# Editing a nanobody against 7,8-dihydroneopterin aldolase

The starting design is a 124-residue nanobody set against 7,8-dihydroneopterin aldolase, a folate-pathway enzyme, here from the Terrabacteria group.

Target: MDRIELSGMEFFGYHGCFAEERQTGQNFIVDAVLCLDLAEAGRTDDLCRSVNYAEVFEDVRTIVEGEAKNLIEAVAEEIAAQLLKKYAALTRVEIAVHKPQAPLAGTFRDVCARIERSRA

Starting design: QVQLQESGGGLVQAGGSLRLSCAASGRTDSLYRMGWFRQAPGKEREFVATVNLILDTTVYADFVKGRFTLSRDNAKNMVYLQMNSLKPEDTAVYYCGARPFTRGRRDPTALDYWGQGTQVTVSS

Every structure here is predicted, and every effect on binding is computed from those models rather than measured. Residues are numbered sequentially along each chain, not by an antibody scheme.

The binder sits on an acidic patch of helices and loops. In its CDR1, Tyr32 packs against target Glu67 and Glu78 and hydrogen-bonds to Lys69 and Glu78, while Arg33 makes a salt bridge to Glu67. Its CDR2 gathers around target Glu78 through Asn52, Ile54 and Leu55. In its CDR3, Arg99 and Arg103 pair with target Glu67 and Glu65, Phe101 and Pro108 add packing, Gly104 bonds to the target backbone, and Arg105 reaches target Tyr14 and Arg22.

Each design is compared with the baseline, the best so far, which begins as this starting design.

## N52D/L55Y

Would N52D/L55Y change how the binder is predicted to bind? Yes, it binds far more weakly in the prediction, with no reliable pose. In the baseline, binder Asn52 hydrogen-bonds to target Glu78, and Leu55 lies against target Glu77 and Glu78. Aspartate would bring a negative charge to these acids and tyrosine would add bulk, so either could be responsible.

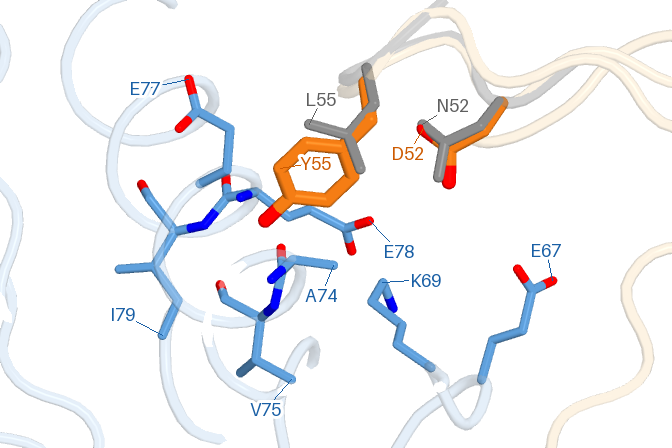
N52D/L55Y laid onto the earlier pose near target Glu77 and Glu78, with old side chains gray, new ones orange and target residues blue. Dashes in these pictures mark polar contacts in a single prediction; the discussion ignores those that don't recur across predictions.

## I54L/P108L

Does predicted binding go up, go down or stay flat after I54L/P108L? Down, steeply, and the model cannot place the binder with confidence. Binder Ile54 normally fits against target Glu78, Ala81 and Gln82, and Pro108 against target Glu67. Both positions stay hydrophobic, so the cost may lie in shifted branching or in losing proline's restraint on the loop.

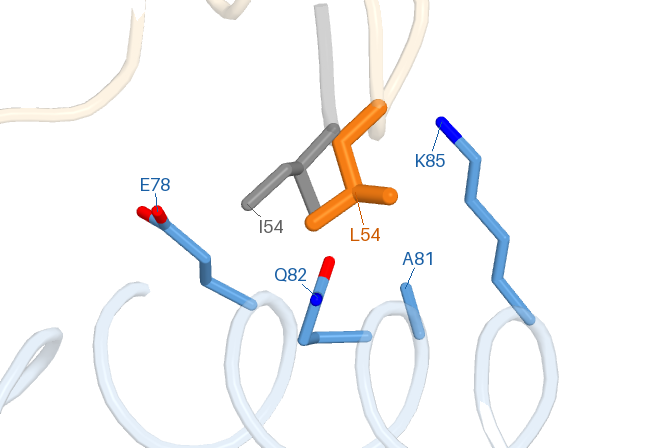
I54L beside target Glu78, Ala81 and Gln82.

## R33G/L55Y/R106G

Is R33G/L55Y/R106G expected to bind better or worse than the baseline? Far worse, without a trustworthy pose. Glycine cannot make binder Arg33's salt bridge to target Glu67, which Arg106 only grazes, and tyrosine again replaces the leucine against target Glu77 and Glu78. Shedding positive charge plausibly hurts on this acidic surface, though no edit is isolated.

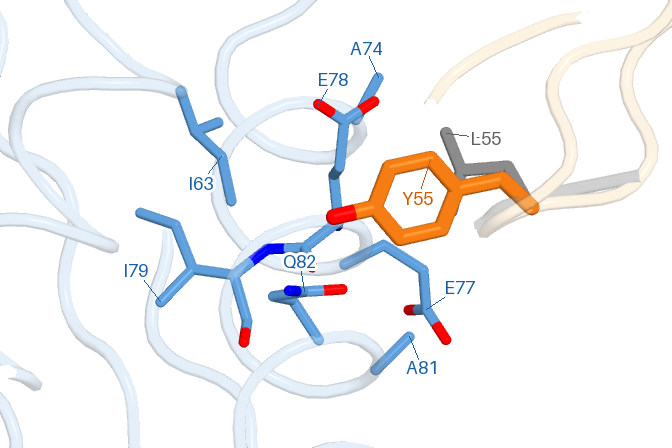
L55Y laid onto the earlier pose near target Glu77 and Glu78.

## L55H/T102L/G104Y

Is L55H/T102L/G104Y predicted to be beneficial, detrimental or neutral? Strongly detrimental, and no convincing complex emerges. Histidine changes binder Leu55's packing surface, while Thr102 has only a slight contact with target Thr62 to lose. Binder Gly104 lies close enough to target Glu65 for their backbones to hydrogen-bond, and a tyrosine ring may crowd that approach.

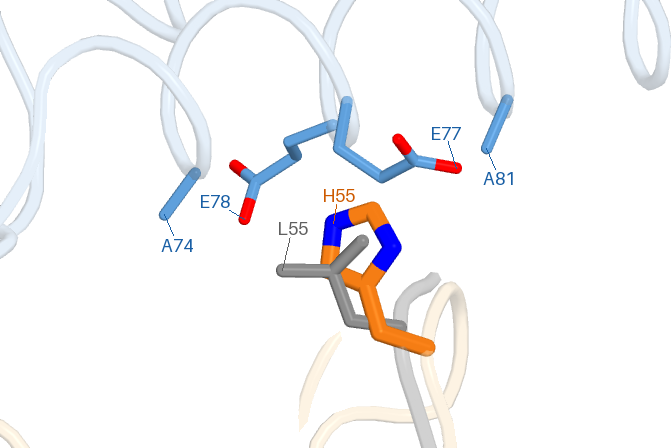
L55H laid onto the earlier pose near target Glu77 and Glu78.

## L55K/R106N

Should L55K/R106N be a priority to make? No, predicted binding falls sharply and the pose becomes uncertain. Lysine might seem a natural partner for target Glu77 and Glu78, but binder Leu55 meets them by packing, and glutamate offers a nonpolar stem as well as a charged tip. Losing that fit may matter, as may losing binder Arg106's charge near target Glu67.

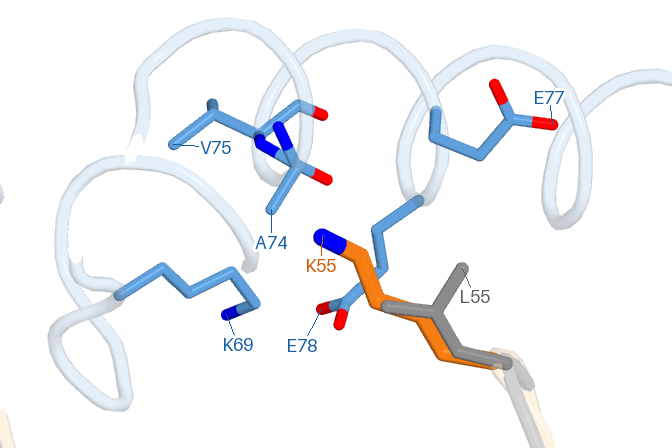
L55K laid onto the earlier pose near target Glu77 and Glu78.

## T109S/L111F

Would T109S/L111F make any difference to modelled binding? Yes, it is much weaker, with no dependable pose. Neither binder Thr109 nor Leu111 touches the target steadily, so the contacts do not explain this. These residues may help support the shape of CDR3.

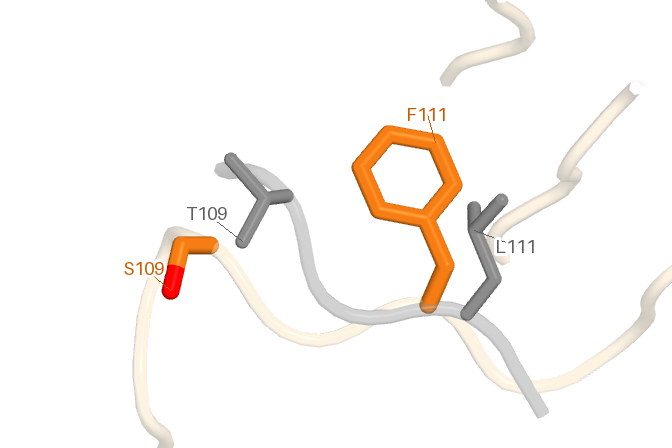
T109S/L111F, with no target residue close enough to be drawn.

## Y32K/P108K

Which way, if any, does Y32K/P108K move predicted binding? Far down, leaving the binder's position unresolved. Binder Tyr32 combines ring packing on target Glu67 and Glu78 with hydrogen bonds to Lys69 and Glu78, and Pro108 also rests on Glu67. Lysines complement the acids but supply neither ring, and one would sit near the like charge of target Lys69.

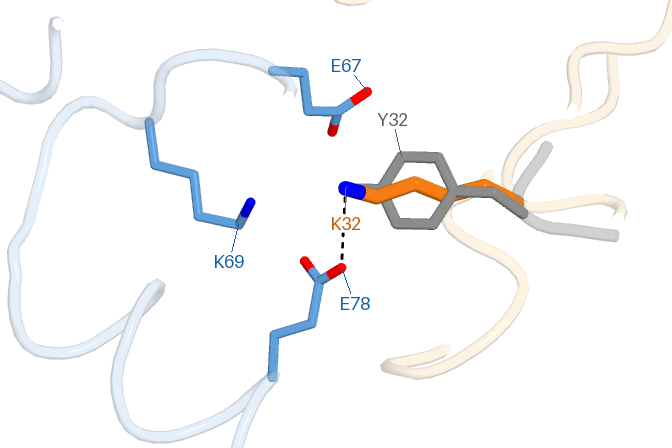
Y32K among target Glu67, Lys69 and Glu78.

## T102M/G104Q

Would T102M/G104Q bind better or worse in the model? Much worse, and no pose is credible. Methionine replaces a binder threonine that just brushes target Thr62, and glutamine replaces the glycine bonded to target Glu65's backbone. As with tyrosine, a large side chain at binder position 104 may not fit, but position 102 changes both times too.

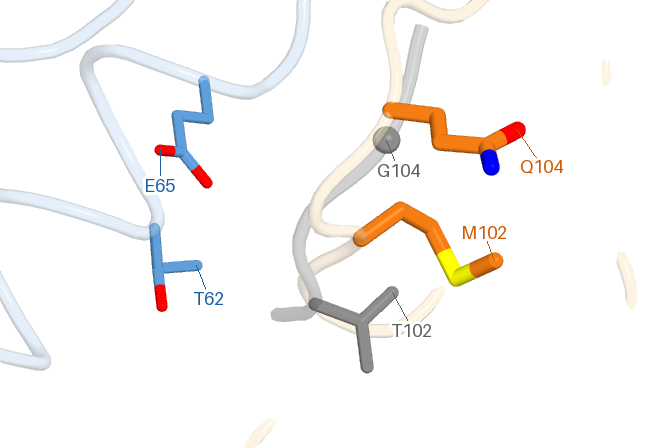
T102M/G104Q near target Thr62 and Glu65.

## F101L/G104A

Do the predictions make F101L/G104A beneficial, detrimental or neutral? Beneficial, and it becomes the baseline. Binder Phe101 packs on target Thr62, Ile63 and Gln82, whereas leucine keeps only Thr62. Binder Ala104 gives up the backbone hydrogen bond and lightly touches target Glu65, Gly66 and Glu67, while binder Ile54 loses target Ala81.

These thinner contacts do not explain the gain. Leucine may settle more easily against the helix, but neither edit is tested alone.

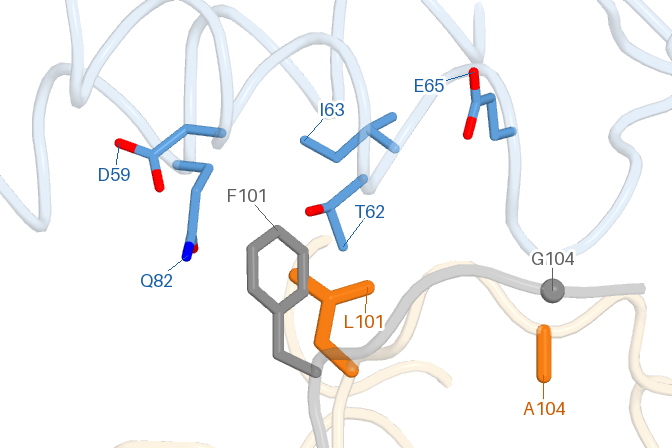
F101L/G104A near target Thr62, Ile63, Glu65 and Gln82.

## A104G/D107S/A110D

Does A104G/D107S/A110D deserve priority? Yes, predicted binding rises, and this becomes the baseline, with Leu101 carried forward. Binder Gly104 regains the backbone hydrogen bond to target Glu65. Binder Ser107 grazes target Glu67, where aspartate had no steady contact, and position 110 has none before or after. The restored bond and the removal of an acid near Glu67 are both plausible contributors.

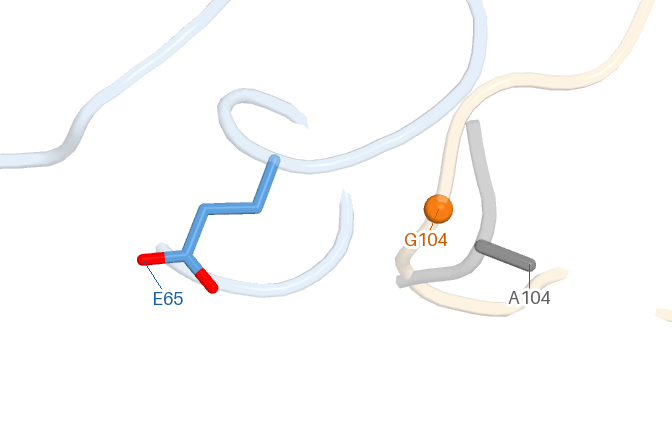
A104G beside target Glu65.

## Y32S/N52R

Would Y32S/N52R be expected to bind any differently from this baseline? Yes, far more weakly. Binder Arg52 replaces asparagine's hydrogen bond to target Glu78 with salt bridges to Glu67 and Glu78, but also approaches the positive target Lys69. Binder Ser32 loses all of tyrosine's packing and hydrogen bonds to those same residues. Binder Pro108 also leaves target Glu67, although Ile54 regains target Ala81. The new salt bridges apparently cannot offset what is lost.

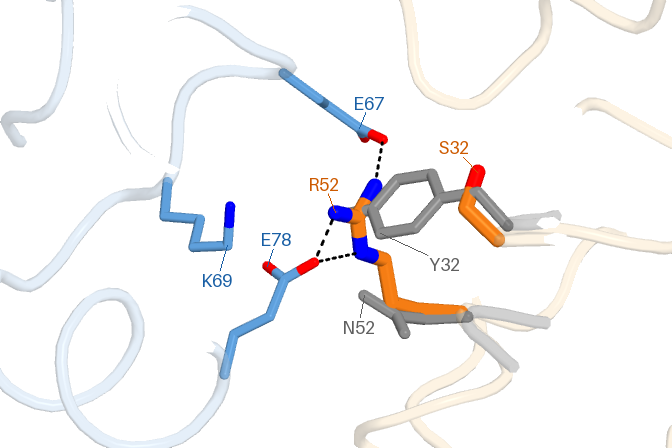
Y32S/N52R among target Glu67, Lys69 and Glu78.

## Y32G/L55M/R103H

Is computed binding up, down or flat after Y32G/L55M/R103H? Down by a wide margin. Binder Gly32 makes no steady contact, while Met55 preserves leucine's packing on target Glu77 and Glu78. Binder His103 still lies against target Arg61 and Thr62. It avoids arginine's like-charge encounter with Arg61 but forfeits the packing and salt bridge with target Glu65.

Again binder Pro108 loses target Glu67 and Ile54 gains target Ala81. Since both designs lack Tyr32, its ring may help seat the neighboring loops.

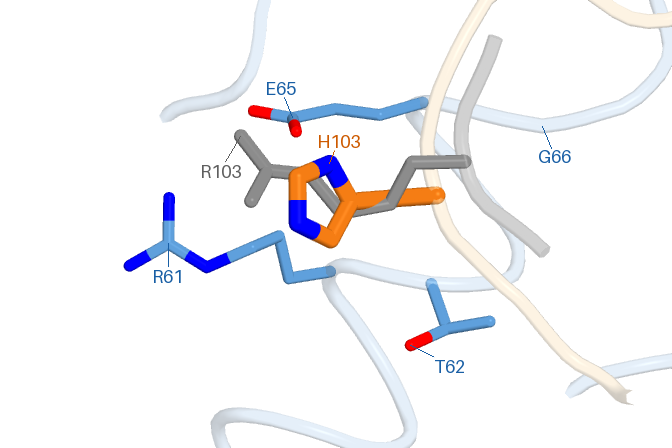
R103H near target Arg61, Thr62 and Glu65.

## I54Q/R105K

Should we expect I54Q/R105K to bind better or worse than the baseline? Far worse, with no settled pose. Glutamine puts a polar group where binder Ile54 packs on target Glu78 and Gln82. Lysine keeps binder Arg105's charge but lacks its flat guanidinium group, which may suit both the packing on target Tyr14 and the hydrogen bond to target Arg22's backbone.

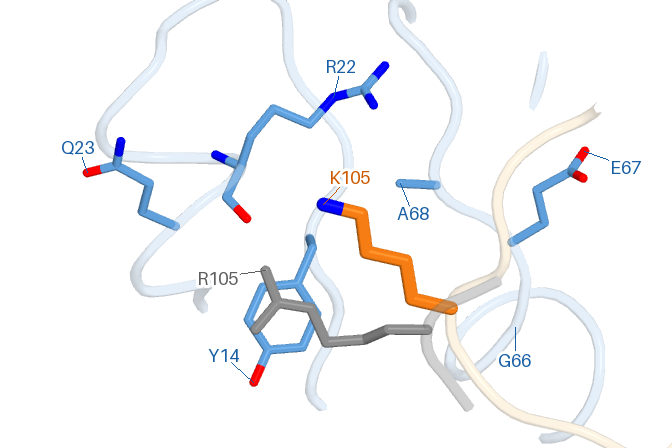
R105K laid onto the earlier pose near target Tyr14 and Arg22.

## R33M/I54L

Would the model call R33M/I54L beneficial, detrimental or neutral? Heavily detrimental. Binder Met33 loses the salt bridge to target Glu67, and Tyr32 stops packing on that glutamate. Binder Leu54 trades target Glu78 for Ala81 while keeping Gln82, which binder Leu101 now also reaches. The pattern suggests a looser hold on the central glutamates, to which either edit could contribute.

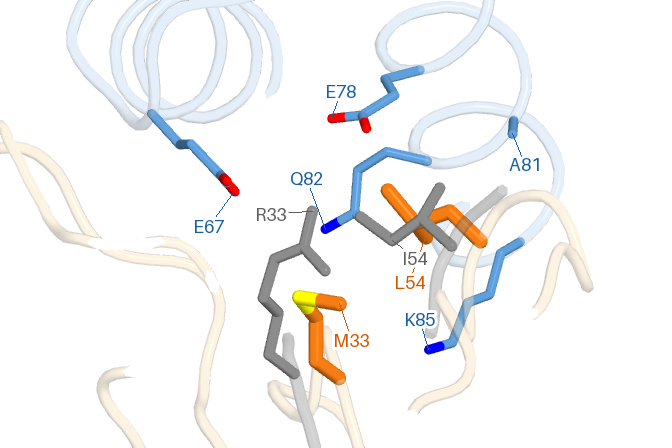
R33M/I54L near target Glu67, Glu78, Ala81 and Gln82.

## R105F/S107F

Is there reason to prioritize R105F/S107F? No, predicted binding drops a long way. Binder Phe105 still packs on target Tyr14 but cannot donate arginine's hydrogen bond to target Arg22's backbone. Binder Phe107, like serine, only skims target Glu67, and binder Arg103 loses its packing on target Glu65. The added rings seem to buy little in return.

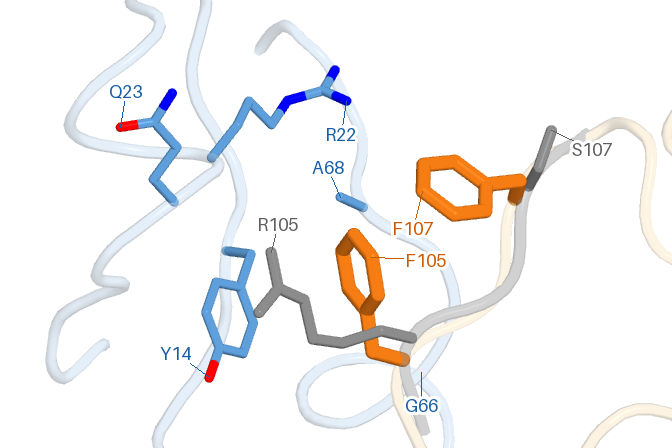
R105F/S107F near target Tyr14, Arg22 and Gly66.

## T58I/T102R/S107G

Would T58I/T102R/S107G alter predicted binding? Yes, it weakens, though less drastically than in the preceding design. Binder position 58 still has no steady contact, position 102 still brushes target Thr62 and Gly66, and position 107 still brushes target Glu67. The new arginine finds no salt bridge, and the unchanged contacts leave the decline unexplained.

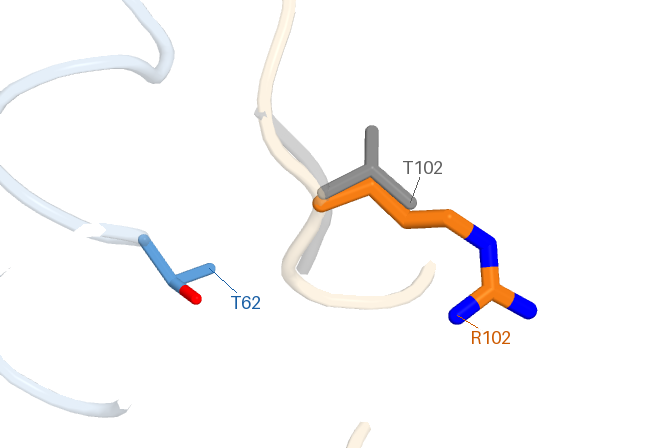
T102R beside target Thr62.

## L55Q/R103T/R105L

Does L55Q/R103T/R105L send predicted binding up, down or nowhere? Sharply down, and the complex cannot be modelled reliably. Glutamine makes binder position 55 polar where leucine packs on target Glu77 and Glu78. Threonine cannot reproduce binder Arg103's salt bridge to target Glu65, nor leucine Arg105's hydrogen bond to target Arg22. Any of these losses could matter.

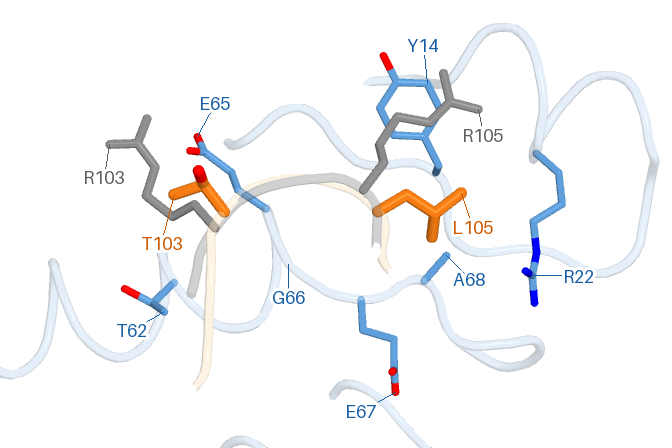
R103T/R105L laid onto the earlier pose near target Tyr14, Arg22, Thr62 and Glu65.

## What the target wants from a binder

The best design overall is the starting sequence with F101L/D107S/A110D. It is predicted to bind far better than the start, with a confidently modelled interface.

Final design: QVQLQESGGGLVQAGGSLRLSCAASGRTDSLYRMGWFRQAPGKEREFVATVNLILDTTVYADFVKGRFTLSRDNAKNMVYLQMNSLKPEDTAVYYCGARPLTRGRRSPTDLDYWGQGTQVTVSS

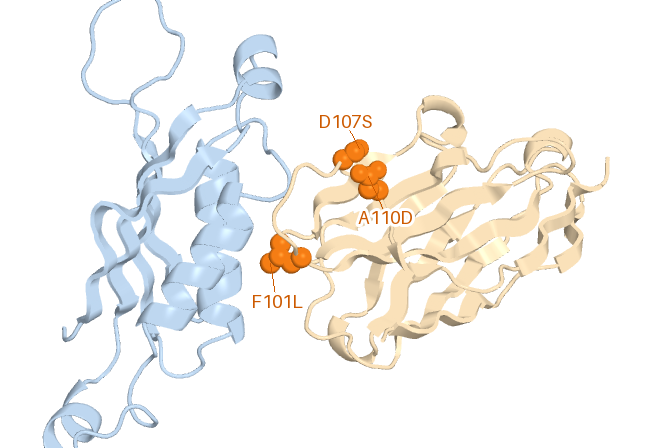
The whole final complex, with the target pale blue, the binder pale orange and the side chains that differ from the start as orange spheres.

The predictions favor a binder that holds target Glu65, Glu67 and Glu78 by both charge and shape. Binder Arg33 and Arg99 pair with Glu67, and Arg103 with Glu65. Binder Tyr32 supplies a ring and hydrogen bonds between Glu67 and Glu78, while neutral Asn52 also bonds to Glu78. At the edge, binder Arg105 combines packing on target Tyr14 with a hydrogen bond to Arg22's backbone.

Against the target's helices, the models favor moderate aliphatic side chains at binder Ile54, Leu55 and Leu101, the last resting on target Thr62 and Ile63. They also favor keeping binder Pro108 against target Glu67, and a small residue at 104, where glycine bonds to target Glu65's backbone. Binder Ser107 and Asp110 come with the best design, but their separate value is unknown.

The predictions argue against removing the binder's Tyr32 or its contacting arginines, putting bulk at 104, replacing Leu55, or assuming that more positive charge must help on an acidic target. Even CDR3 residues without steady contacts call for care. Because every design combines edits, these remain inferences about individual positions.